# Shaping a minibinder against a DUF4177 domain-containing protein

Our target is a DUF4177 domain-containing protein from Cyanophyceae: MAIFQYQILVGKNEPNAVVWFLNGNQVGADLLQILNDLGSQGWEVVGIGDIGFDSRSEIVLKKTI

We start from this minibinder of 88 residues: MSLKEKLIRLLELVVNGDVEGAKKFAKEEGITKKNYKEYYRLLAEEVGDKNEAAVIILSAMQFIRTGKIDPKNKEVIKKILKKLKEKQ

Predicted structure:
């Protein structure tokens, strides 16, 4: 039986970049690099979404353990 | 217009820096915050890379909201747009 963990990467819009946060901690602005680094740790993007804030972007990640 | 054709047209407008055109097209074709997940899923399947697909879709939505796009992400869009057009 597979067990999953989830995390949400939250992007805050700035004038020339989106700055990304994981668990409230800033992780940078280079989204492709951030996602590839998380992928090396086992995190897979399973959705993109909007949780009710127009100034934010959300990426839902899943890790199988 | 198919979902793929709408996506290609939207990304062309983003790459060309046409903010007003992208806003108008999204409005006319009903591309909204509530349904861009469908475009994400299609793009991820076509590209074979969920990470690039997320970058592209979110950058396009940021462009529509703000008129701004990170140059690195714009280059990712340009690359993938060529691939999409080659496949039809």
């Amino acid at each position: 039986m597979a067990i999953f963990q989830y995390q949400i990467l939250v992007g805050k819009n700035e004038p020339n970049a989106v700055v990304w946060f994981l668990n409230g901690n800033q992780v940078g602005a280079d989204l492709l690099q951030i996602l590839n680094d998380l992928g090396s740790q086992g995190w897979e993007v399973v959705g993109i979404g909007d949780i009710g804030f127009d100034s934010r972007s959300e990426i839902v990640l899943k890790k199988t353990i | 217009m198919s979902l793929k054709e709408k996506l290609i047209r939207l990304l062309e407008l983003v790459v060309n820096g046409d903010v007003e055109g992208a806003k108008k097209f999204a409005k006319e074709e009903g591309i909204t915050k509530k349904n861009y997940k469908e475009y994400y899923r299609l793009l991820a399947e076509e590209v074979g890379d969920k990470n690039e697909a997320a970058v592209i879709i979110l950058s396009a939505m940021q462009f529509i909201r703000t008129g701004k796009i990170d140059p690195k992400n714009k280059e990712v869009i340009k690359k993938i747009l060529k691939k999409l057009k080659e496949k039809q």

Let's look at the site. The target offers a hydrophobic surface, with Leu31, Leu32 and Leu35 on a helix and Val18, Trp20, Val45, Ile48 and Ile59 on strands. Around it lie polar groups, including Asp30, Asn36, Glu44 and Asp50. The binder lays its fourth helix across this surface, with further contacts from helices 3 and 5 and a loop.

Every structure and outcome here is computed, and none is measured. Each design is made from the running best and compared with it.

## K33R+V55T+S59A+Q62H

In the starting binder, loop residue Lys33 forms salt bridges with target Asp50 and Asp54. On helix 4, Val55 rests against target Leu31 and Leu32, Gln62 meets Val18, and Ser59 has no lasting contact.

This design outperforms the start in silico and becomes the running best. Arg33 keeps the salt bridges and adds packing against the same aspartates, while His62 reaches target Ala17 as well as Val18. Thr55 keeps valine's partners, and Ala59 stays uninvolved. The extra packing may help, but we can't credit any one change.

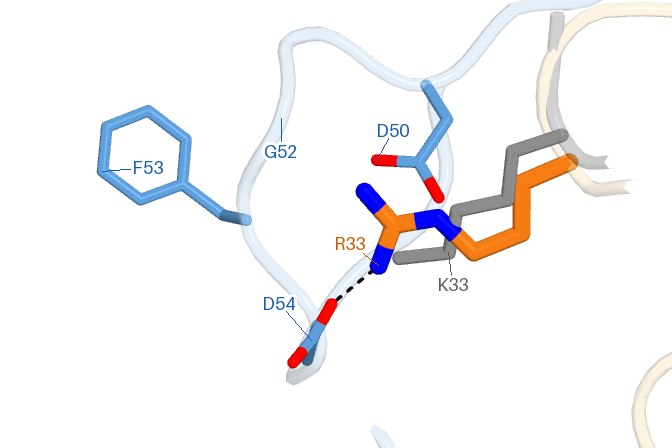
K33R beside target Asp50 and Asp54, with the old side chain gray, the new one orange and target residues blue. Throughout, dashed lines are the polar contacts of just the one model drawn; the discussion ignores those that don't recur across predictions.

## Y36L+E52D+H62Q

Tyr36, on binder helix 3, leans on target Ile48. On helix 4, Glu52 touches target Leu32, and His62 covers Ala17 and Val18.

The result ranks far worse, and we discard it. No reliable pose emerges, so we have no new contacts to read. All three side chains get smaller, which may cost packing.

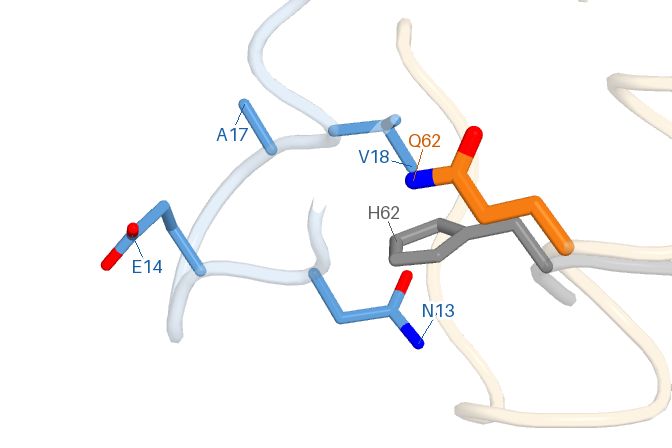
H62Q near target Glu14, Ala17 and Val18.

## K50L

Now take Lys50, on binder helix 4, which forms a salt bridge with target Glu44.

With leucine there, the binder is predicted to bind much more weakly, so lysine stays. Leu50 touches Glu44 but cannot pair with its charge. Elsewhere, binder Thr55 loses target Leu31, Ile57 loses target Ile48, and Met61 picks up target Ile51. Perhaps the salt bridge helps position the whole helix.

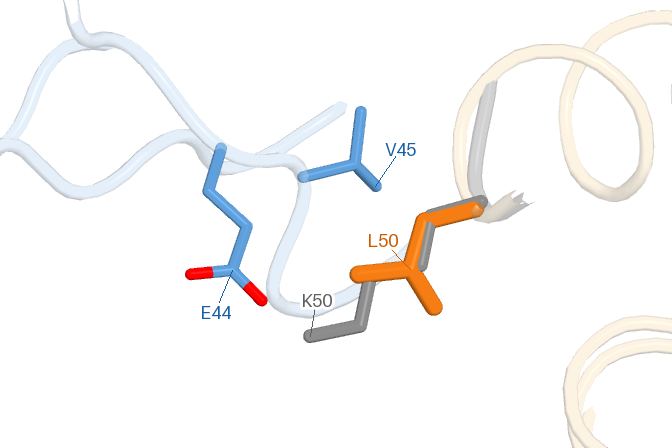
K50L beside target Glu44 and Val45.

## N51F

Its neighbour, binder Asn51, sits against target Leu35 and hydrogen bonds both to that residue's backbone and to target Asn36.

Phenylalanine underperforms badly in silico and is dropped. The binder's placement becomes uncertain, plausibly because the ring is bulky and cannot make the amide's hydrogen bonds.

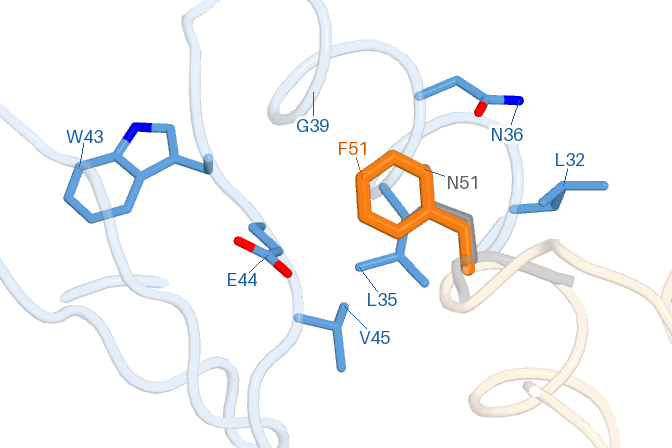
N51F among target Leu32, Leu35, Asn36 and Val45.

## E52N+K68A+K72H

Here we change three charged binder residues. Glu52 touches target Leu32, Lys68 hydrogen bonds from a loop to target Asn16, and Lys72, on helix 5, pairs with target Asp30.

This combination ranks far worse and is set aside, with no dependable pose to inspect. Alanine has no side chain hydrogen bond to offer and histidine is mostly uncharged, so lost polar contacts are a reasonable guess.

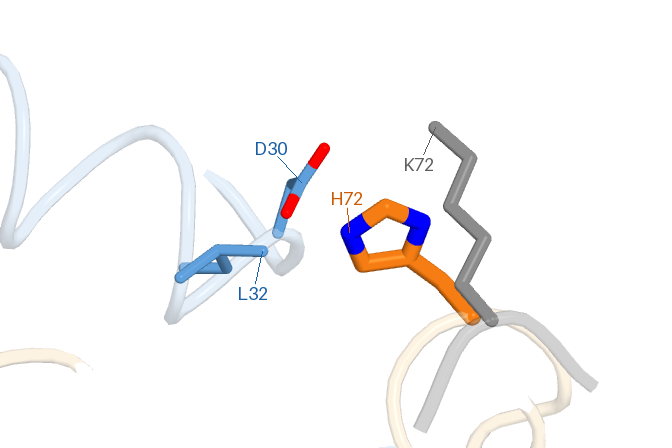
K72H near target Asp30 and Leu32.

## K37I+N51H+H62I+K68L

Lys37, on binder helix 3, only grazes target Ile48. Asn51 bonds to target Leu35 and Asn36, His62 lies on Ala17 and Val18, and Lys68 bonds to target Asn16.

Predicted binding is much weaker, and the running best stands. The pose is unresolved, so we can only infer. Histidine may not reproduce asparagine's bonding geometry, and leucine cannot replace lysine's hydrogen bond, though any of the four could contribute.

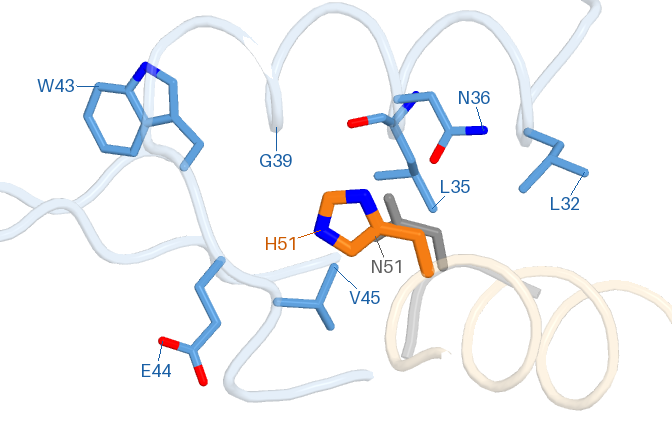
N51H among target Leu35, Asn36, Gly39 and Val45.

## N51L

What about leucine alone in place of binder Asn51, the hydrogen bonding partner of target Leu35 and Asn36?

It ranks far worse, with no trustworthy pose, and we keep asparagine. Leucine is much closer to asparagine in size than phenylalanine is, which suggests that this position needs the amide's particular hydrogen bonds.

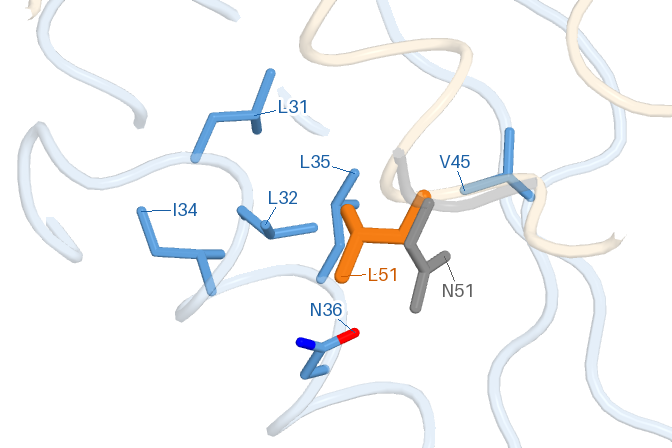
N51L, laid onto the earlier design's pose, near target Leu32, Leu35 and Asn36.

## R65T

Further along binder helix 4, Arg65 hydrogen bonds to target Asn13.

Threonine ranks about the same, so the running best keeps arginine. Thr65 makes no steady contact, while binder His62 gains a hydrogen bond to the backbone of target Glu14. Either that compensates, or arginine's bond contributes little.

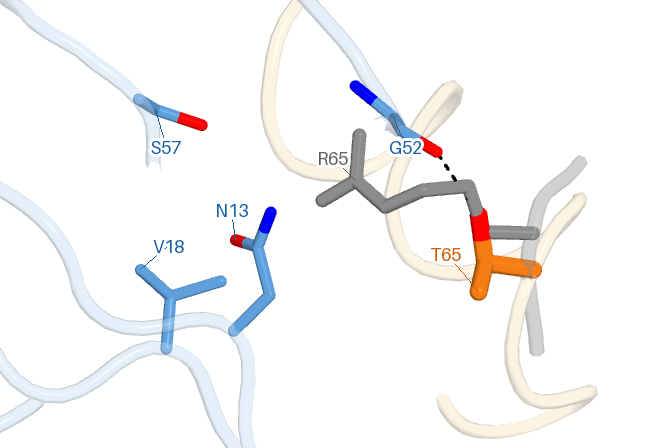
R65T near target Asn13 and Val18.

## K37Q+T55W+L58M+K72R

Two of these binder positions face the hydrophobic centre: Thr55 touches target Leu31 and Leu32, and Leu58 nestles among Trp20, Ile48 and Ile59. Lys37 brushes target Ile48, and Lys72 pairs with Asp30.

The design underperforms by a wide margin in silico, and we leave it behind. It has no well-defined pose. Tryptophan may be too large for threonine's place, but the other changes prevent a firm conclusion.

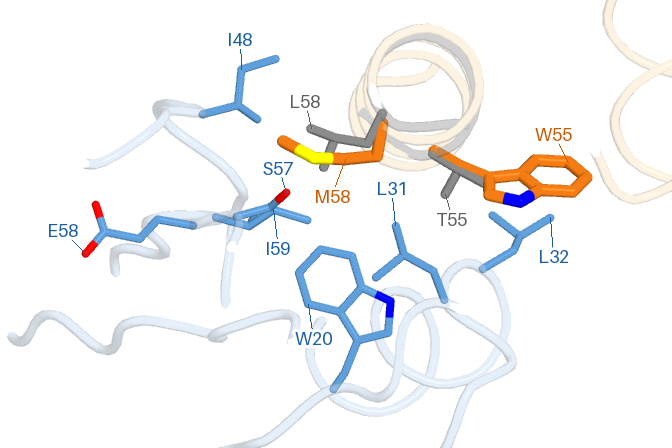
L58M and T55W among target Trp20, Leu31, Leu32, Ile48 and Ile59.

## K37D

Next we reverse the charge of binder Lys37, which has only that glancing contact with target Ile48.

Predicted binding is essentially unchanged, and lysine stays. Yet Asp37 packs against Ile48 and hydrogen bonds to its backbone, and binder Arg41 gains a bond to the backbone of target Val46. The cost of taking charged groups out of water may offset these gains.

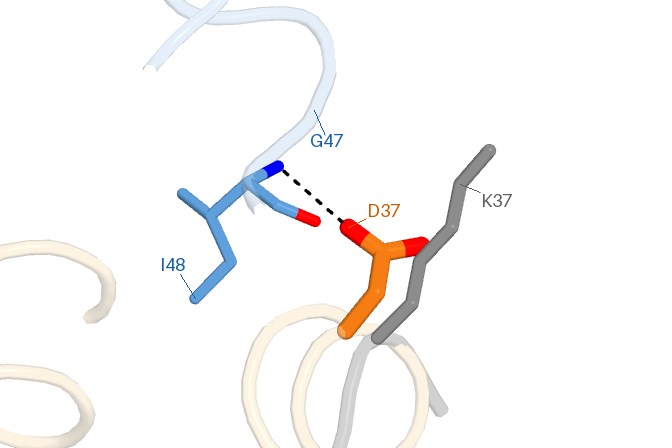
K37D beside target Gly47 and Ile48.

## V76L

Val76 sits on binder helix 5, just within reach of target Leu32.

With leucine, the binder is predicted to bind more tightly, and this becomes the running best. Leu76 still only skims Leu32, so the contacts don't explain the gain.

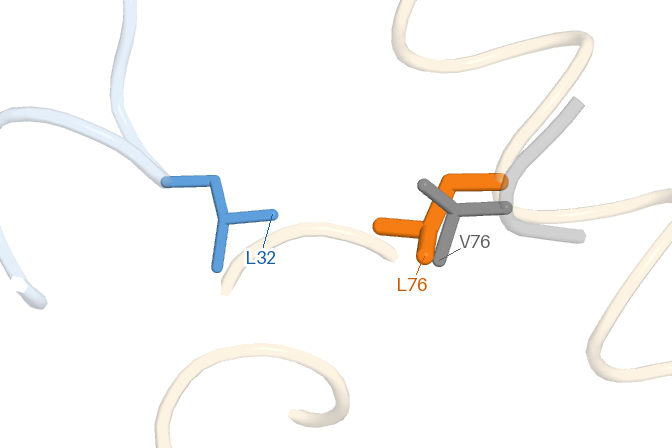
V76L near target Leu32.

## T66N

Thr66, late in binder helix 4, makes faint contact with Pro15 in a target loop.

Asparagine ranks better, and we carry it forward. Asn66 now packs against Pro15, so a closer fit to that loop may be the reason. Binder Arg65 loses its hydrogen bond to target Asn13, another hint that this bond is dispensable.

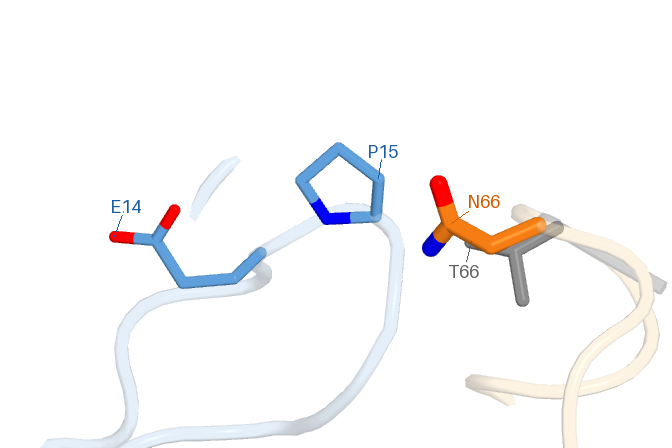
T66N beside target Glu14 and Pro15.

## N16A+T55V+H62F

The binder's own Asn16, on helix 1, has no steady target contact. Thr55 now touches target Leu32, and His62 lies on Ala17 and Val18 while bonding to the backbone of Glu14.

Together these changes underperform in silico, and none is kept. Ala16 stays out of contact, Val55 adds target Leu31, and Phe62 spreads over target Asn16, Ala17 and Val18. But phenylalanine cannot make histidine's hydrogen bond, and that loss may outweigh the added packing.

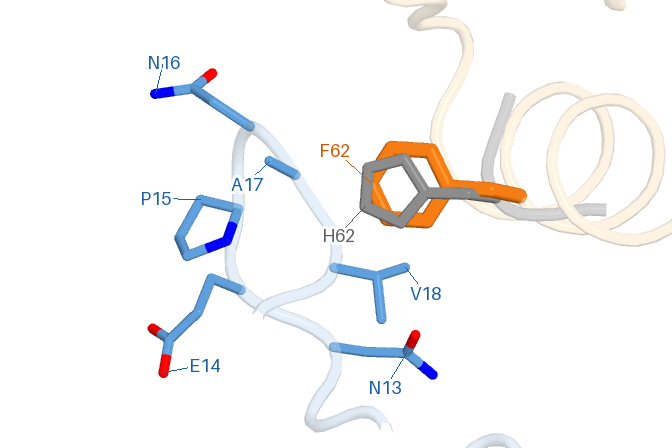
H62F near target Glu14, Asn16, Ala17 and Val18.

## Y36Q+K37R+Y40F

Turn to binder helix 3, where Tyr36, Lys37 and Tyr40 all rest against target Ile48 in the running best.

Tighter binding is predicted, giving us a new running best. Gln36 keeps the Ile48 contact, Arg37 only grazes it, and Phe40 reaches target Val45 as well as Ile48. Binder Arg33 loses its salt bridge to target Asp54. A ring without a hydroxyl may suit this hydrophobic patch, though Y40F is not tested alone.

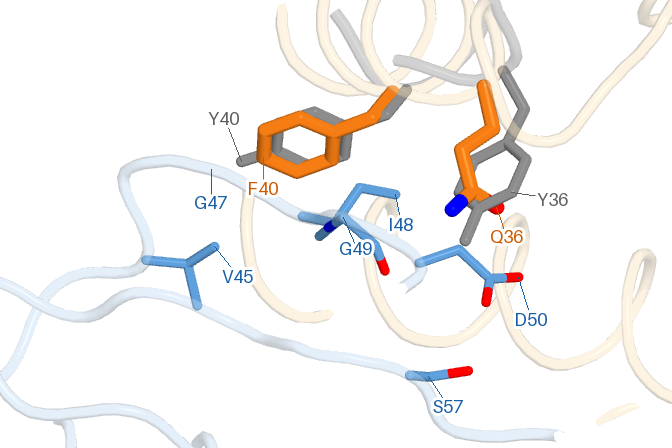
Y40F and Y36Q near target Val45, Ile48 and Asp50.

## K50Y+N51I+E52D

Back on binder helix 4, Lys50 lies along target Glu44 and Val45 and pairs with the glutamate. Asn51 bonds to target Leu35 and Asn36, and Glu52 now only brushes Leu32.

This design ranks far worse and is dropped. No convincing pose forms. That fits the earlier single changes at positions 50 and 51, since both the charge and the amide are gone.

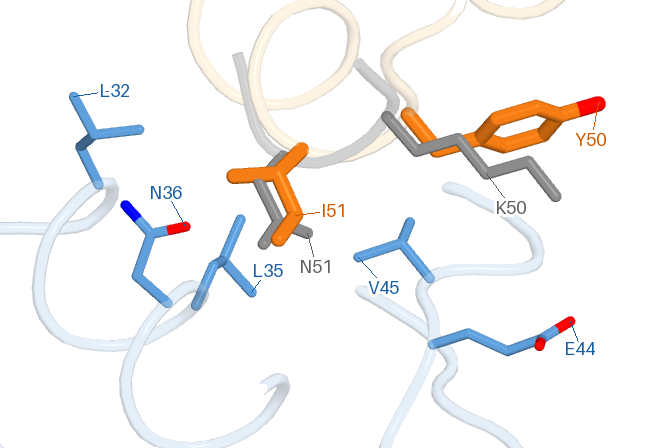
N51I and K50Y among target Leu35, Asn36, Glu44 and Val45.

## N16A

Here we change only binder Asn16, which has no stable partner on the target.

The ranking hardly moves, so asparagine stays. Ala16 makes no steady contact either. This suggests that the earlier setback with N16A+T55V+H62F comes from position 55, position 62 or both.

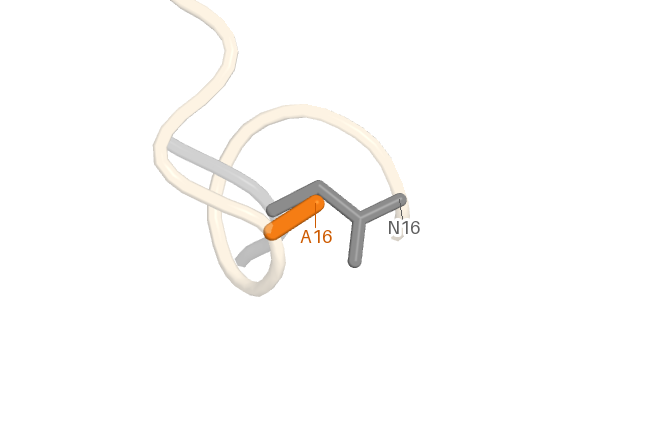
N16A, with no target residue close enough to be drawn.

## The changes carried forward

The overall best combines K33R+V55T+S59A+Q62H, V76L, T66N and Y36Q+K37R+Y40F. It ranks far better than the start, and its interface is predicted with confidence.

Here is its sequence: MSLKEKLIRLLELVVNGDVEGAKKFAKEEGITRKNQREYFRLLAEEVGDKNEAATIILAAMHFIRNGKIDPKNKELIKKILKKLKEKQ

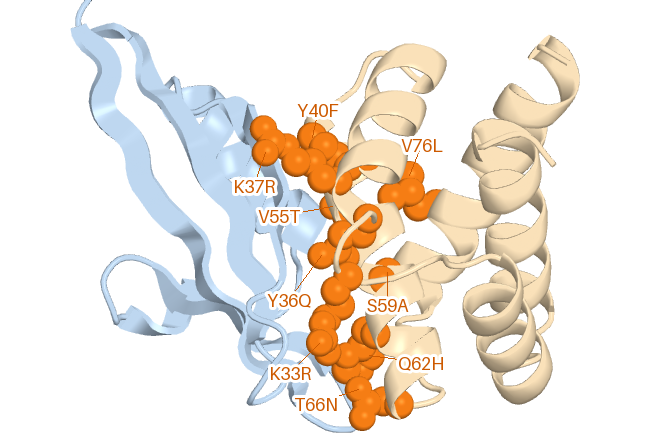
The whole final complex, with the target pale blue, the binder pale orange and side chains that differ from the start as orange spheres.

So what does this target want from a binder? Most clearly, the predictions favor asparagine at binder position 51, hydrogen bonding to target Leu35 and Asn36, and lysine at 50, pairing with target Glu44. A hydrophobic replacement at either is enough to make a design rank far worse.

At the centre, the favored design sets binder Leu58 against target Trp20, Ile48 and Ile59, with Ile57 and Gln36 on Ile48, Phe40 spanning Val45 and Ile48, and a compact Thr55 on Leu32. Around that, it uses polar side chains: His62 at target Glu14, Ala17 and Val18, Arg33 at target Asp50 and Gly52, Lys68 at target Asn16, and Lys72 at target Asp30. These choices rest on modelled contacts and combined changes. Asn66, against target Pro15, and Leu76 each improve the ranking on their own.

Above all, the predictions argue against trading the polar contacts at 50 and 51 for hydrophobic bulk. More tentatively, they discourage a large side chain at 55 and a purely hydrophobic one at 62.